Client: The target is a RidA family protein from unclassified Streptomyces; the binder is a minibinder of 83 residues.
Target sequence: MTARITRISPEQLHRTPGYHHVTVVESGRTAYLAGQCPLDRDGSLVGPDSIERQVDQVVVNALAVLGAVQAQPQHVVRSVIYVRSDDADVLTIAWRRFNSSALGPAFASASTLLGVAQLGFTGQLVEVDLTVALPD
Starting binder sequence: SAAFEAALDEARDKLVDEHGVSEDNADDAVDALRDQYEDDADAILFQAKVEDGDRSFNAVITAQESEDGDGYDYTVHVFENAN

Here is the predicted structure of the unmutated complex.
Amino acid sequence: MTARITRISPEQLHRTPGYHHVTVVESGRTAYLAGQCPLDRDGSLVGPDSIERQVDQVVVNALAVLGAVQAQPQHVVRSVIYVRSDDADVLTIAWRRFNSSALGPAFASASTLLGVAQLGFTGQLVEVDLTVALPD
Amino acid sequence: SAAFEAALDEARDKLVDEHGVSEDNADDAVDALRDQYEDDADAILFQAKVEDGDRSFNAVITAQESEDGDGYDYTVHVFENAN
């Protein structure tokens, strides 16, 4: 049987810092998660001015949403990380913190990292958008 | 705190009962999580990677301030990592 999720990085493409260039899903249900923001249960921003504390809160929130659909980070098949910054060093900090966290397997699939001018909540520095191939 | 110790007990039980991790390796994970709490009791994310033979797992405790402002509520996540 072909694996349900296959991760492929062709040799002619550059070496990546953890993600795969292609993720293929053969079958099953797909969950599209809302962008996860660094807000607590009351909707208050956690860690103003701290990219690392905001990443940690986004990880907390992403794990909660994955749990709600009985999925795990390894079932994420597409991710986008948005960082409010024009500084590549800030993007690297966010990338490394996400990848070293328990959510890290989510970023082994097809992943995009973007710097953006603004995010939706006042003071928000980071957001993550995840697509999940639900386990059976 | 008593709340954090309860979360440690839950993490241990999930590793052993739900995932079949050996008691010794589950105890090591609990010790690592406890060490992180002792280093920073106000952290919101506590994480231990657990190896048990060829299998590996994450044991995670996340925190939110209690609604009454008297400490933290903790949530436990345990999952097996892909090879």
Both the structures and the verdicts on binding discussed here are computed, not measured. Take I44→V first, in the binder loop just before strand 1. What does trimming that side chain do?

Consultant: The variant is superior to the starting design by the score, so V44 is carried forward. In the starting design, I44 rests against D56, Q57 and V60 on a helix of the target. V44 keeps D56 and V60 but lets go of Q57. The contact list alone doesn't explain a gain, since it gets shorter. A smaller side chain that is still greasy may simply fit better here.

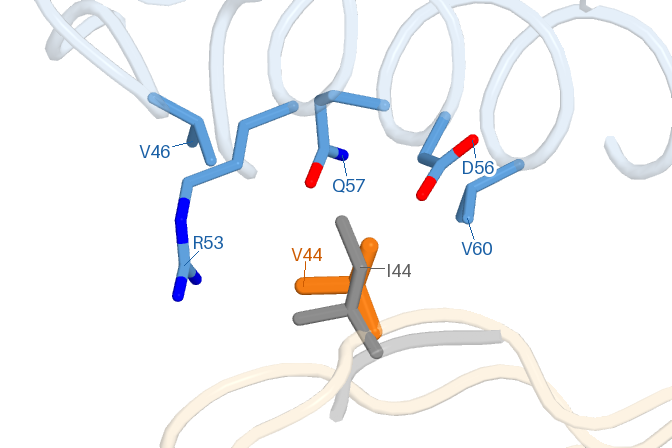
I44→V in close-up, with the old side chain in gray, the new one in orange and target residues V46, R53, D56, Q57 and V60 in blue. Each close-up shows one of several predicted models, with close polar atoms joined by dashes; only those that persist from model to model count as bonds in the text.

Client: Next is F79→M on strand 3 of the binder, which swaps an aromatic ring for a flexible, greasy chain. How does it compare?

Consultant: It is neither favored nor disfavored by the calculation, and F79 stays. The phenylalanine lies against target residues Q72, P73 and A102. The methionine holds on to P73, gives up Q72 and A102, and picks up L63. Both side chains are large and hydrophobic, which probably lets one set of contacts stand in for the other.

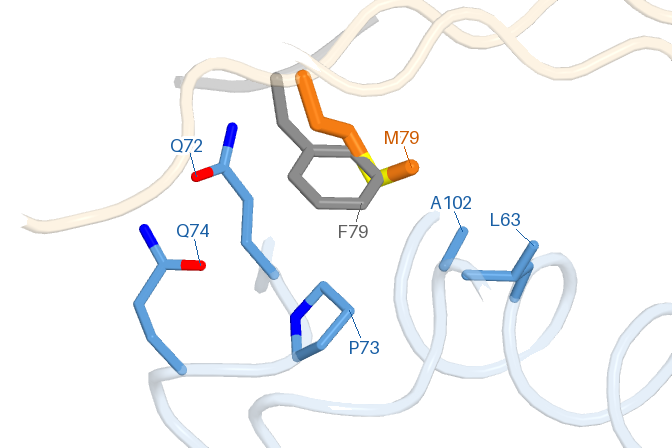
F79→M in close-up, with target residues L63, Q72, P73, Q74 and A102.

Client: What about H77→Y, two residues earlier on the same strand?

Consultant: This variant is predicted to improve binding, and Y77 joins the best design so far. Both the histidine and the tyrosine sit against target L63, so the partner doesn't change. Nearby, binder F79 loses its contact with target A102. The likely benefit is the larger aromatic ring, which can offer more surface to a leucine than histidine does, though the contacts don't prove it.

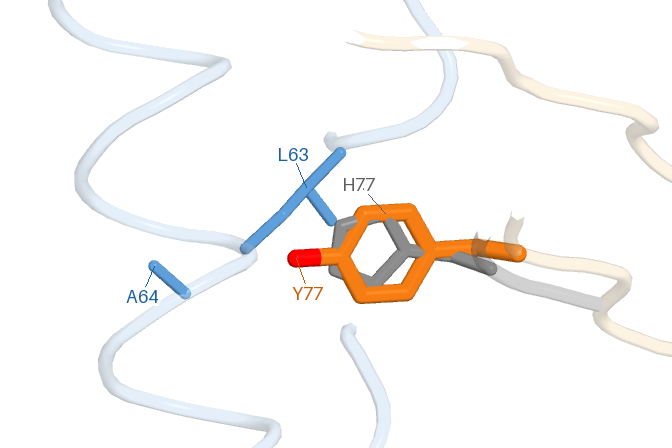
H77→Y in close-up, with target residues L63 and A64.

Client: Now a pair, Q47→L/F79→Y. Residue 47 is on strand 1 and residue 79 on strand 3. One mutation removes a polar group and the other adds one. What happens?

Consultant: The variant is expected to be a much weaker binder, and neither mutation is kept. In the best design so far, Q47 touches target S101 and its side chain hydrogen-bonds to the backbone of A102, while F79 covers L63, Q72 and P73. For the variant, the model finds no placement it can trust, so there are no new contacts to read. Leucine can't make the hydrogen bond that Q47 makes, which may be part of the trouble, but the two mutations can't be separated.

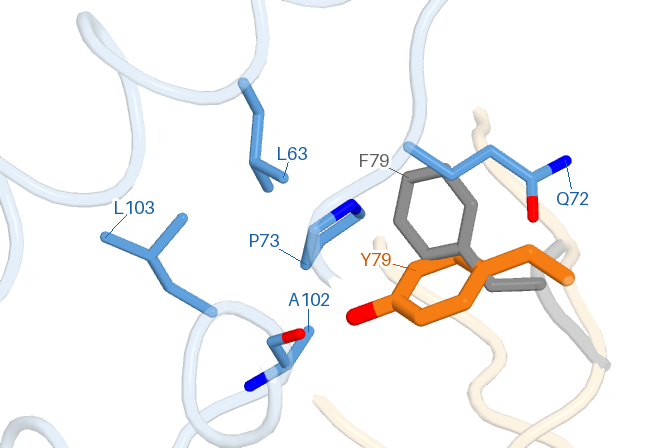
F79→Y from this variant, laid onto the earlier design's pose, with target residues L63, Q72, P73, A102 and L103.

Client: Consider L45→D/V60→I/E80→M, on strands 1, 2 and 3 in that order. Does the interface take all three?

Consultant: By the score it is far inferior, and the best design so far is unchanged. Before the mutations, L45 nestles against target D56, V59 and V60, binder V60 meets target A102, and E80 makes only marginal contact with Q72 and Q74. Again the variant has no reliable pose. The likeliest culprit is D45, which would put a negative charge among valines and beside the acidic D56. That remains an inference, because three mutations arrive together.

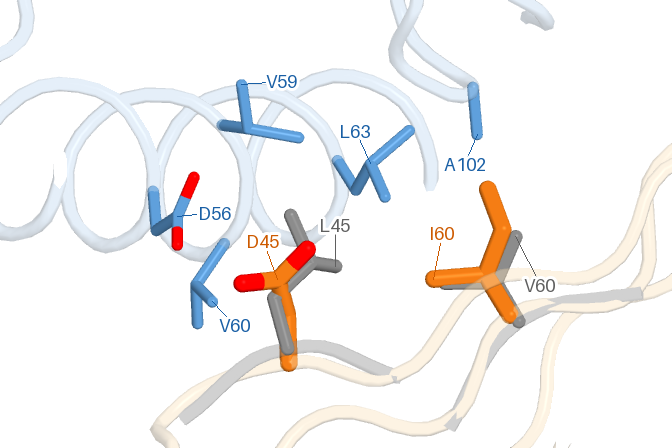
L45→D and V60→I from this variant, laid onto the earlier design's pose, with target residues D56, V59, V60, L63 and A102.

Client: Then E65→P/F79→W. Residue 65 is on strand 2, and residue 79 is the strand 3 aromatic again. How does the pair fare?

Consultant: It is favored by the calculation, and both mutations are carried forward. E65 has no lasting contact with the target, whereas P65 rests against target D40 and its backbone hydrogen-bonds to R41. W79 keeps L63, Q72 and P73 and adds A102. Elsewhere, the side chain of binder Q64 now hydrogen-bonds to the backbone of target R41, and A82 meets Q74. Removing a negative charge near target D40 and enlarging the aromatic at 79 both look helpful, but the credit can't be divided.

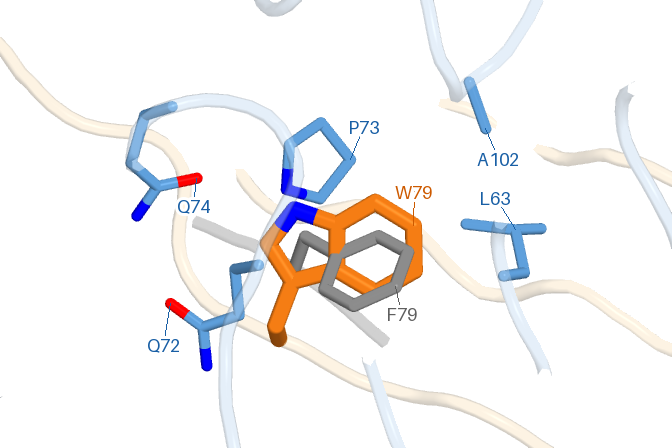
F79→W in close-up, with target residues L63, Q72, P73, Q74 and A102.

Client: V44→L/G69→D revisits the loop before strand 1 and changes a second loop, between strands 2 and 3. Is a longer side chain at 44 useful?

Consultant: Not in this pairing: the variant is predicted to weaken binding, and V44 and G69 remain. V44 touches target D56 and V60. L44 reaches R53, D56 and Q57 but loses V60. Residue 69 has no steady target contact as either glycine or aspartate. Around the arginine at target position 41, the Q64 hydrogen bond and the D73 salt bridge both disappear, and P65 leaves target D40. Two new hydrogen bonds, from the backbone of binder D42 to R53 and between W79 and Q74, don't make up for this. The bulkier leucine may suit the spot less well, but G69→D could share the blame.

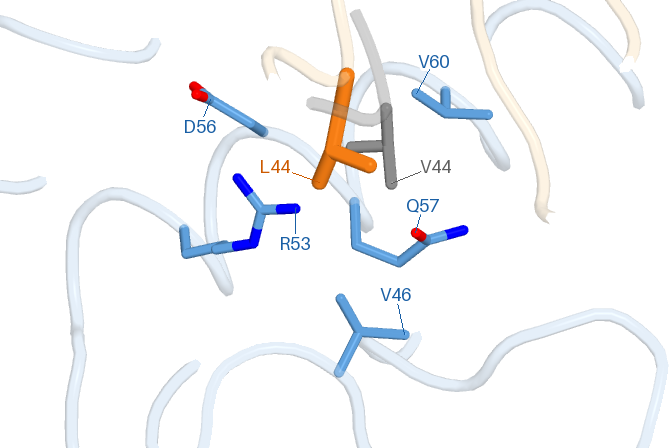
V44→L in close-up, with target residues V46, R53, D56, Q57 and V60.

Client: V60→L/A63→E changes two residues on strand 2. What do the predictions say?

Consultant: The variant is disfavored by a wide margin, so the best design so far stands. Binder V60 makes only light contact with target L63 and A102, and A63 just grazes target V60. In the variant, L60 presses on target V60 and L63, while E63 has no steady contact. The binder also sits differently on the target, so residue-by-residue comparison says little. A charged glutamate close to a hydrophobic patch is a plausible problem, though not one that can be isolated here.

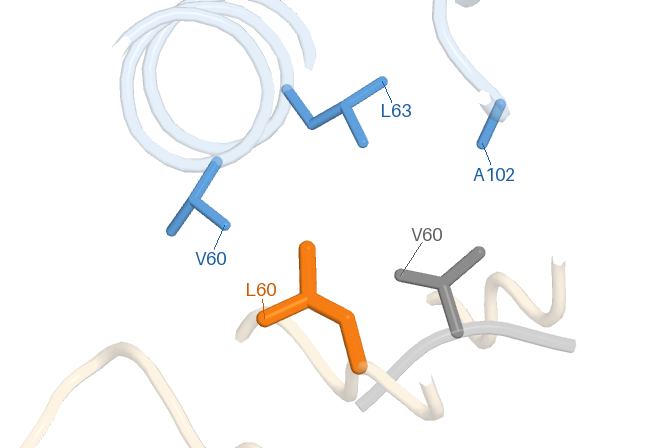
V60→L in close-up, with target residues V60, L63 and A102.

Client: E18→K reverses a charge on helix 1. Does that matter?

Consultant: The predicted binding is about the same, and E18 is retained. Neither the glutamate nor the lysine has a steady contact with the target, which probably explains why the swap has so little effect.

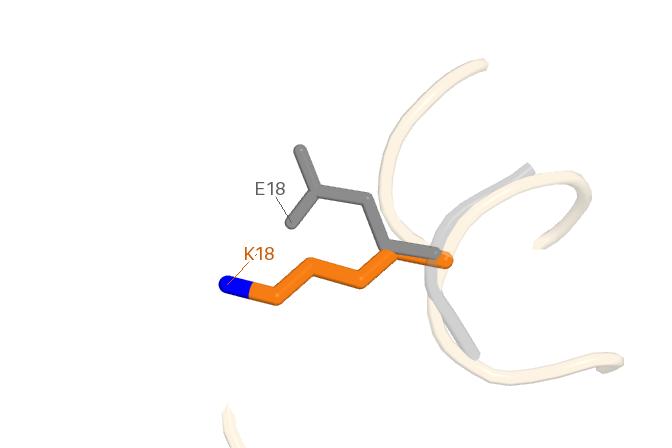
E18→K in close-up, with no target residue near enough to be drawn.

Client: L45→A goes back to strand 1, this time as a single mutation. How much does the leucine's size count?

Consultant: It appears to count: the variant is expected to be a weaker binder, and L45 stays. L45 lies against target D56, V59 and V60, while A45 has only faint contact with V60 and A64. The small alanine probably leaves much of that surface uncovered. The pose shifts as well, so part of the loss may come from elsewhere.

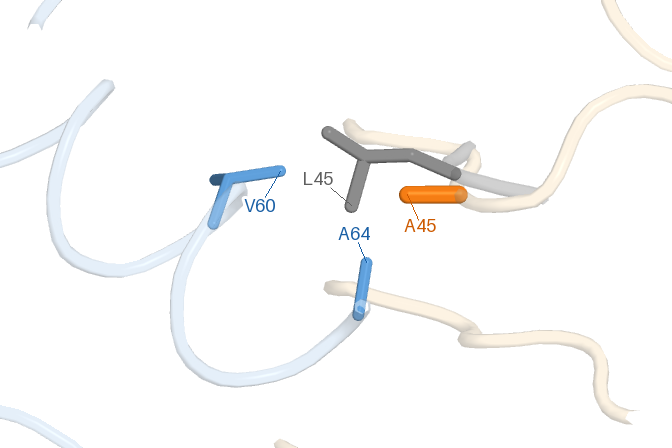
L45→A in close-up, with the old binder laid onto the new pose and target residues V60 and A64.

Client: Q64→E/P65→K/D73→E rearranges the charges on strands 2 and 3. Where does that leave the design?

Consultant: Level with the best design so far by the score, so none of the three is adopted. Q64 touches target R41 and hydrogen-bonds to its backbone; E64 forms a salt bridge with R41 instead. P65 gives up its contact with target D40 and its backbone hydrogen bond to R41, leaving K65 with a glancing touch on R41. D73 loses its salt bridge to R41, and E73 only brushes it. The new charge pairing at 64 may offset the losses at 65 and 73.

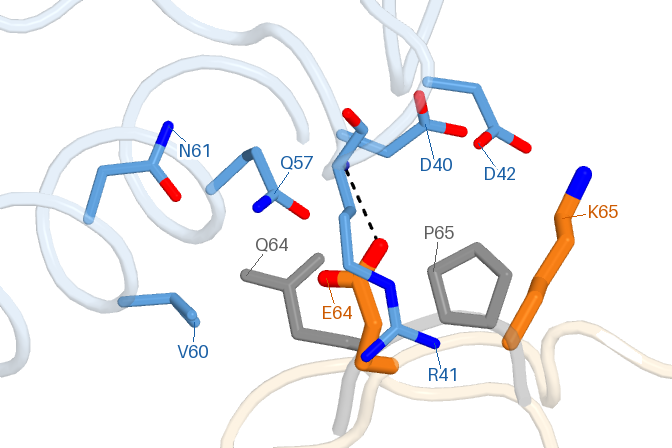
Q64→E and P65→K in close-up, with target residues D40, R41, D42, Q57, V60 and N61.

Client: D54→S removes a charge from the loop between strands 1 and 2. Any effect?

Consultant: No real change is predicted, and D54 is kept. Neither side chain has a steady contact with the target, so the position seems to have little direct say in binding.

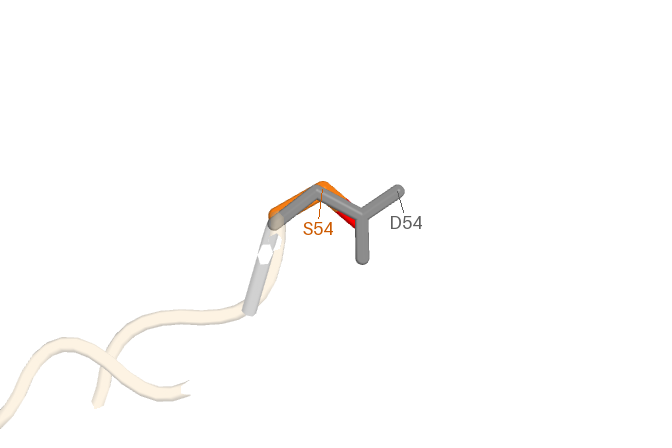
D54→S in close-up, with no target residue near enough to be drawn.

Client: And A32→D, which adds a charge on helix 2?

Consultant: The calculation rates it about equal to the best design so far, which keeps A32. Here too, both the old and new residues lack steady target contacts, in keeping with the flat result.

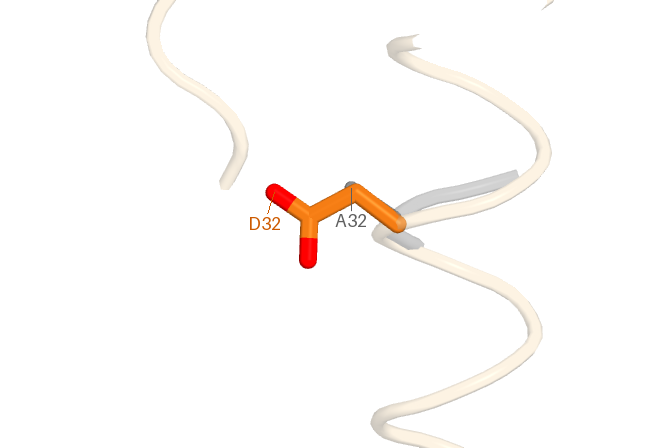
A32→D in close-up, with no target residue near enough to be drawn.

Client: Q47→Y/P65→H/A82→N touches strand 1, strand 2 and the loop after strand 3. Can an aromatic replace Q47?

Consultant: Not in this combination, which is predicted to impair binding; all three original residues stay. Y47 lies against target S101 and A102 but lacks the hydrogen bond that the Q47 side chain makes to the backbone of A102. H65 keeps the backbone hydrogen bond to R41 and loses the contact with target D40. N82 exchanges A82's contact with Q74 for a hydrogen bond to the same residue. The missing bond at 47 is a reasonable suspect, but no single mutation can be blamed.

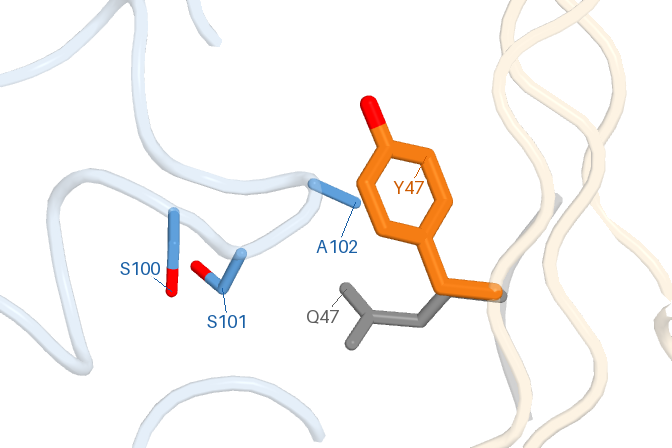
Q47→Y in close-up, with target residues S100, S101 and A102.

Client: T62→V is a single mutation on strand 2, with almost no change in size. Is it neutral?

Consultant: Far from it: the variant is predicted to weaken binding severely, and T62 remains. Both T62 and V62 rest against target V60, so the direct contact survives. The losses are next door, where Q64 drops its contact and hydrogen bond with R41 and P65 moves off target D40. Threonine's polar hydroxyl is what valine lacks, but the contacts don't show why its removal should cost so much.

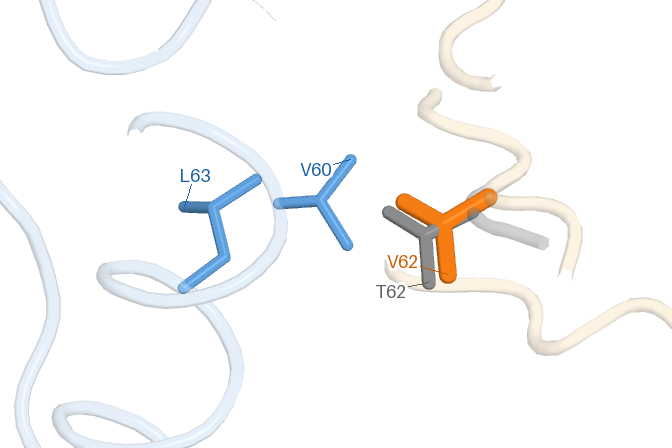
T62→V in close-up, with target residues V60 and L63.

Client: E67→P/D73→Q/A82→S takes away two negative charges, one in the loop after strand 2 and one on strand 3, and alters the loop after strand 3. What follows?

Consultant: The variant is far inferior by the score and is not carried forward. In the best design so far, E67 and D73 each form a salt bridge with target R41. P67 and Q73 have no steady contact with the target. A82 gives up Q74, and the backbone of S82 hydrogen-bonds to R97 in a different pose. Losing both negative partners of R41 probably hurts, although the shifted pose and the third mutation blur the picture.

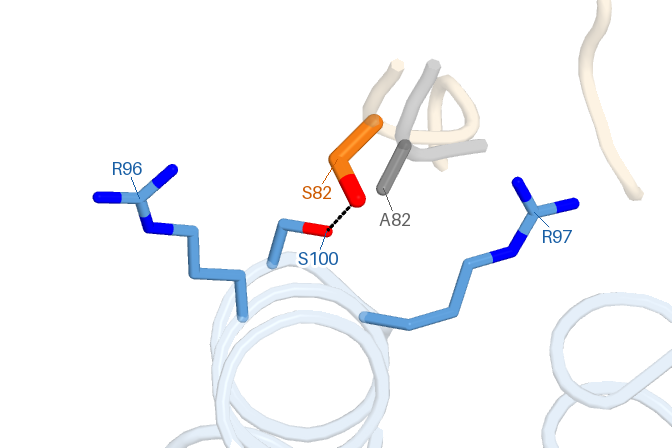
A82→S in close-up, with the old binder laid onto the new pose and target residues R96, R97 and S100.

Client: K49→Y/P65→E pairs a strand 1 change with a return to glutamate at 65. How does it do?

Consultant: It is expected to be a far weaker binder, so K49 and P65 stay. K49 has only slight contact with target S100, and Y49 has none that lasts. E65 keeps the backbone hydrogen bond to R41 but brings a negative charge close to target D40, which is also negative. Q64 loses its hydrogen bond to the backbone of R41, while binder D40 gains a salt bridge with target R53. Repulsion between E65 and target D40 is a likely contributor, though K49→Y may add to the loss.

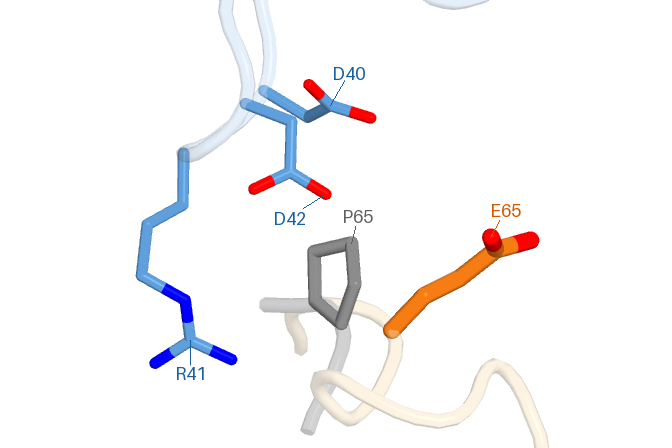
P65→E in close-up, with target residues D40, R41 and D42.

Client: N25→D/Y37→L/N58→W makes two changes on helix 2 and one on strand 2. What is the result?

Consultant: The calculation favors it, and all three mutations enter the best design so far. Residues 25 and 37 have no steady target contact before or after. N58 only skims target A102, whereas W58 spreads over S101 and A102. Binder D40 also gains a salt bridge with target R53, while W79 loses L63. The broad tryptophan is the most visible source of new contact, but the helix mutations can't be ruled out as contributors.

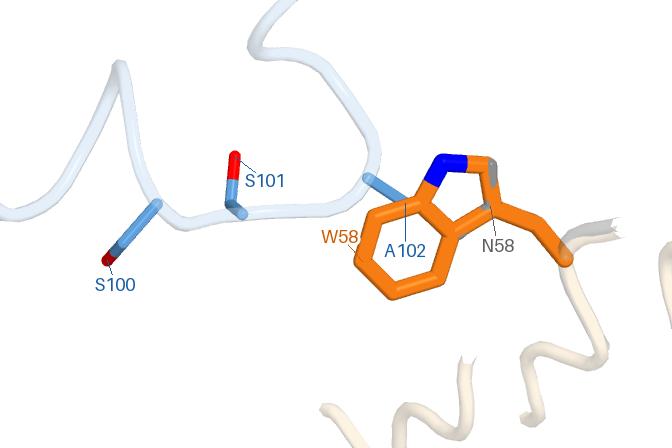
N58→W in close-up, with target residues S100, S101 and A102.

Client: Which design is the overall best, and how far has it come from the start?

Consultant: It is this latest variant, and it is predicted to bind far more strongly than the starting design, with a confidently modelled interface.
Final binder sequence: SAAFEAALDEARDKLVDEHGVSEDDADDAVDALRDQLEDDADAVLFQAKVEDGDRSFWAVITAQPSEDGDGYDYTVYVWENAN

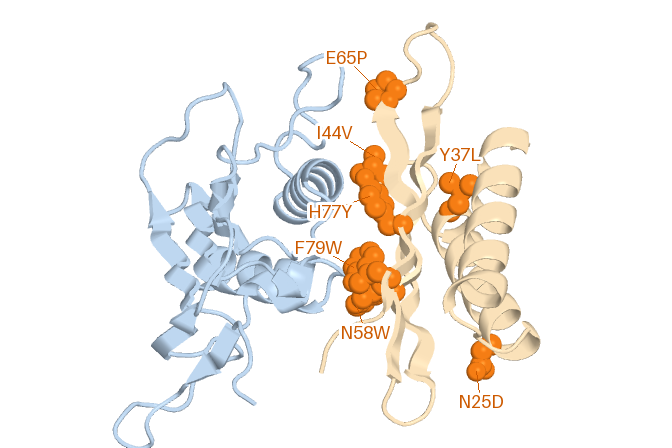
The whole final complex, with the target in pale blue, the binder in pale orange and the side chains that differ from the start as orange spheres.

Client: So what does this target want from a binder?

Consultant: The predictions favor a greasy core with polar and charged contacts around it. Against the target helix carrying D56, V59 and V60, they favor a compact hydrophobic residue at 44 and a full-sized one at 45. Alanine at 45 loses ground by itself, and the variant with aspartate there does far worse. T62 also belongs to this region and is best left alone, even though its contacts don't say why.

Aromatics suit the strand 3 face. Y77 covers target L63, and W79 covers Q72, P73 and A102. Phenylalanine and methionine score alike at 79, while the gain with tryptophan comes alongside E65→P. On the neighboring strands, W58 adds cover over S101 and A102, and Q47 supplies a side-chain hydrogen bond to the backbone of A102. Both variants that replace Q47 fare worse, though always with other mutations present.

Around target R41, negative side chains at 67 and 73 look useful, and Q64 adds a hydrogen bond to the R41 backbone. Some rearrangement is tolerated, as the variant with E64, K65 and E73 shows. At 65, proline appears in the better designs, and a glutamate facing target D40 is best avoided. At the edges, binder D40 can pair with target R53, and A82 sits comfortably against Q74.

The predictions advise against charge in the hydrophobic core, a shrunken residue at 45 and the removal of R41's acidic partners. Positions 18, 32 and 54, which don't touch the target, show little effect when changed singly, so they are poor places to look for stronger predicted binding.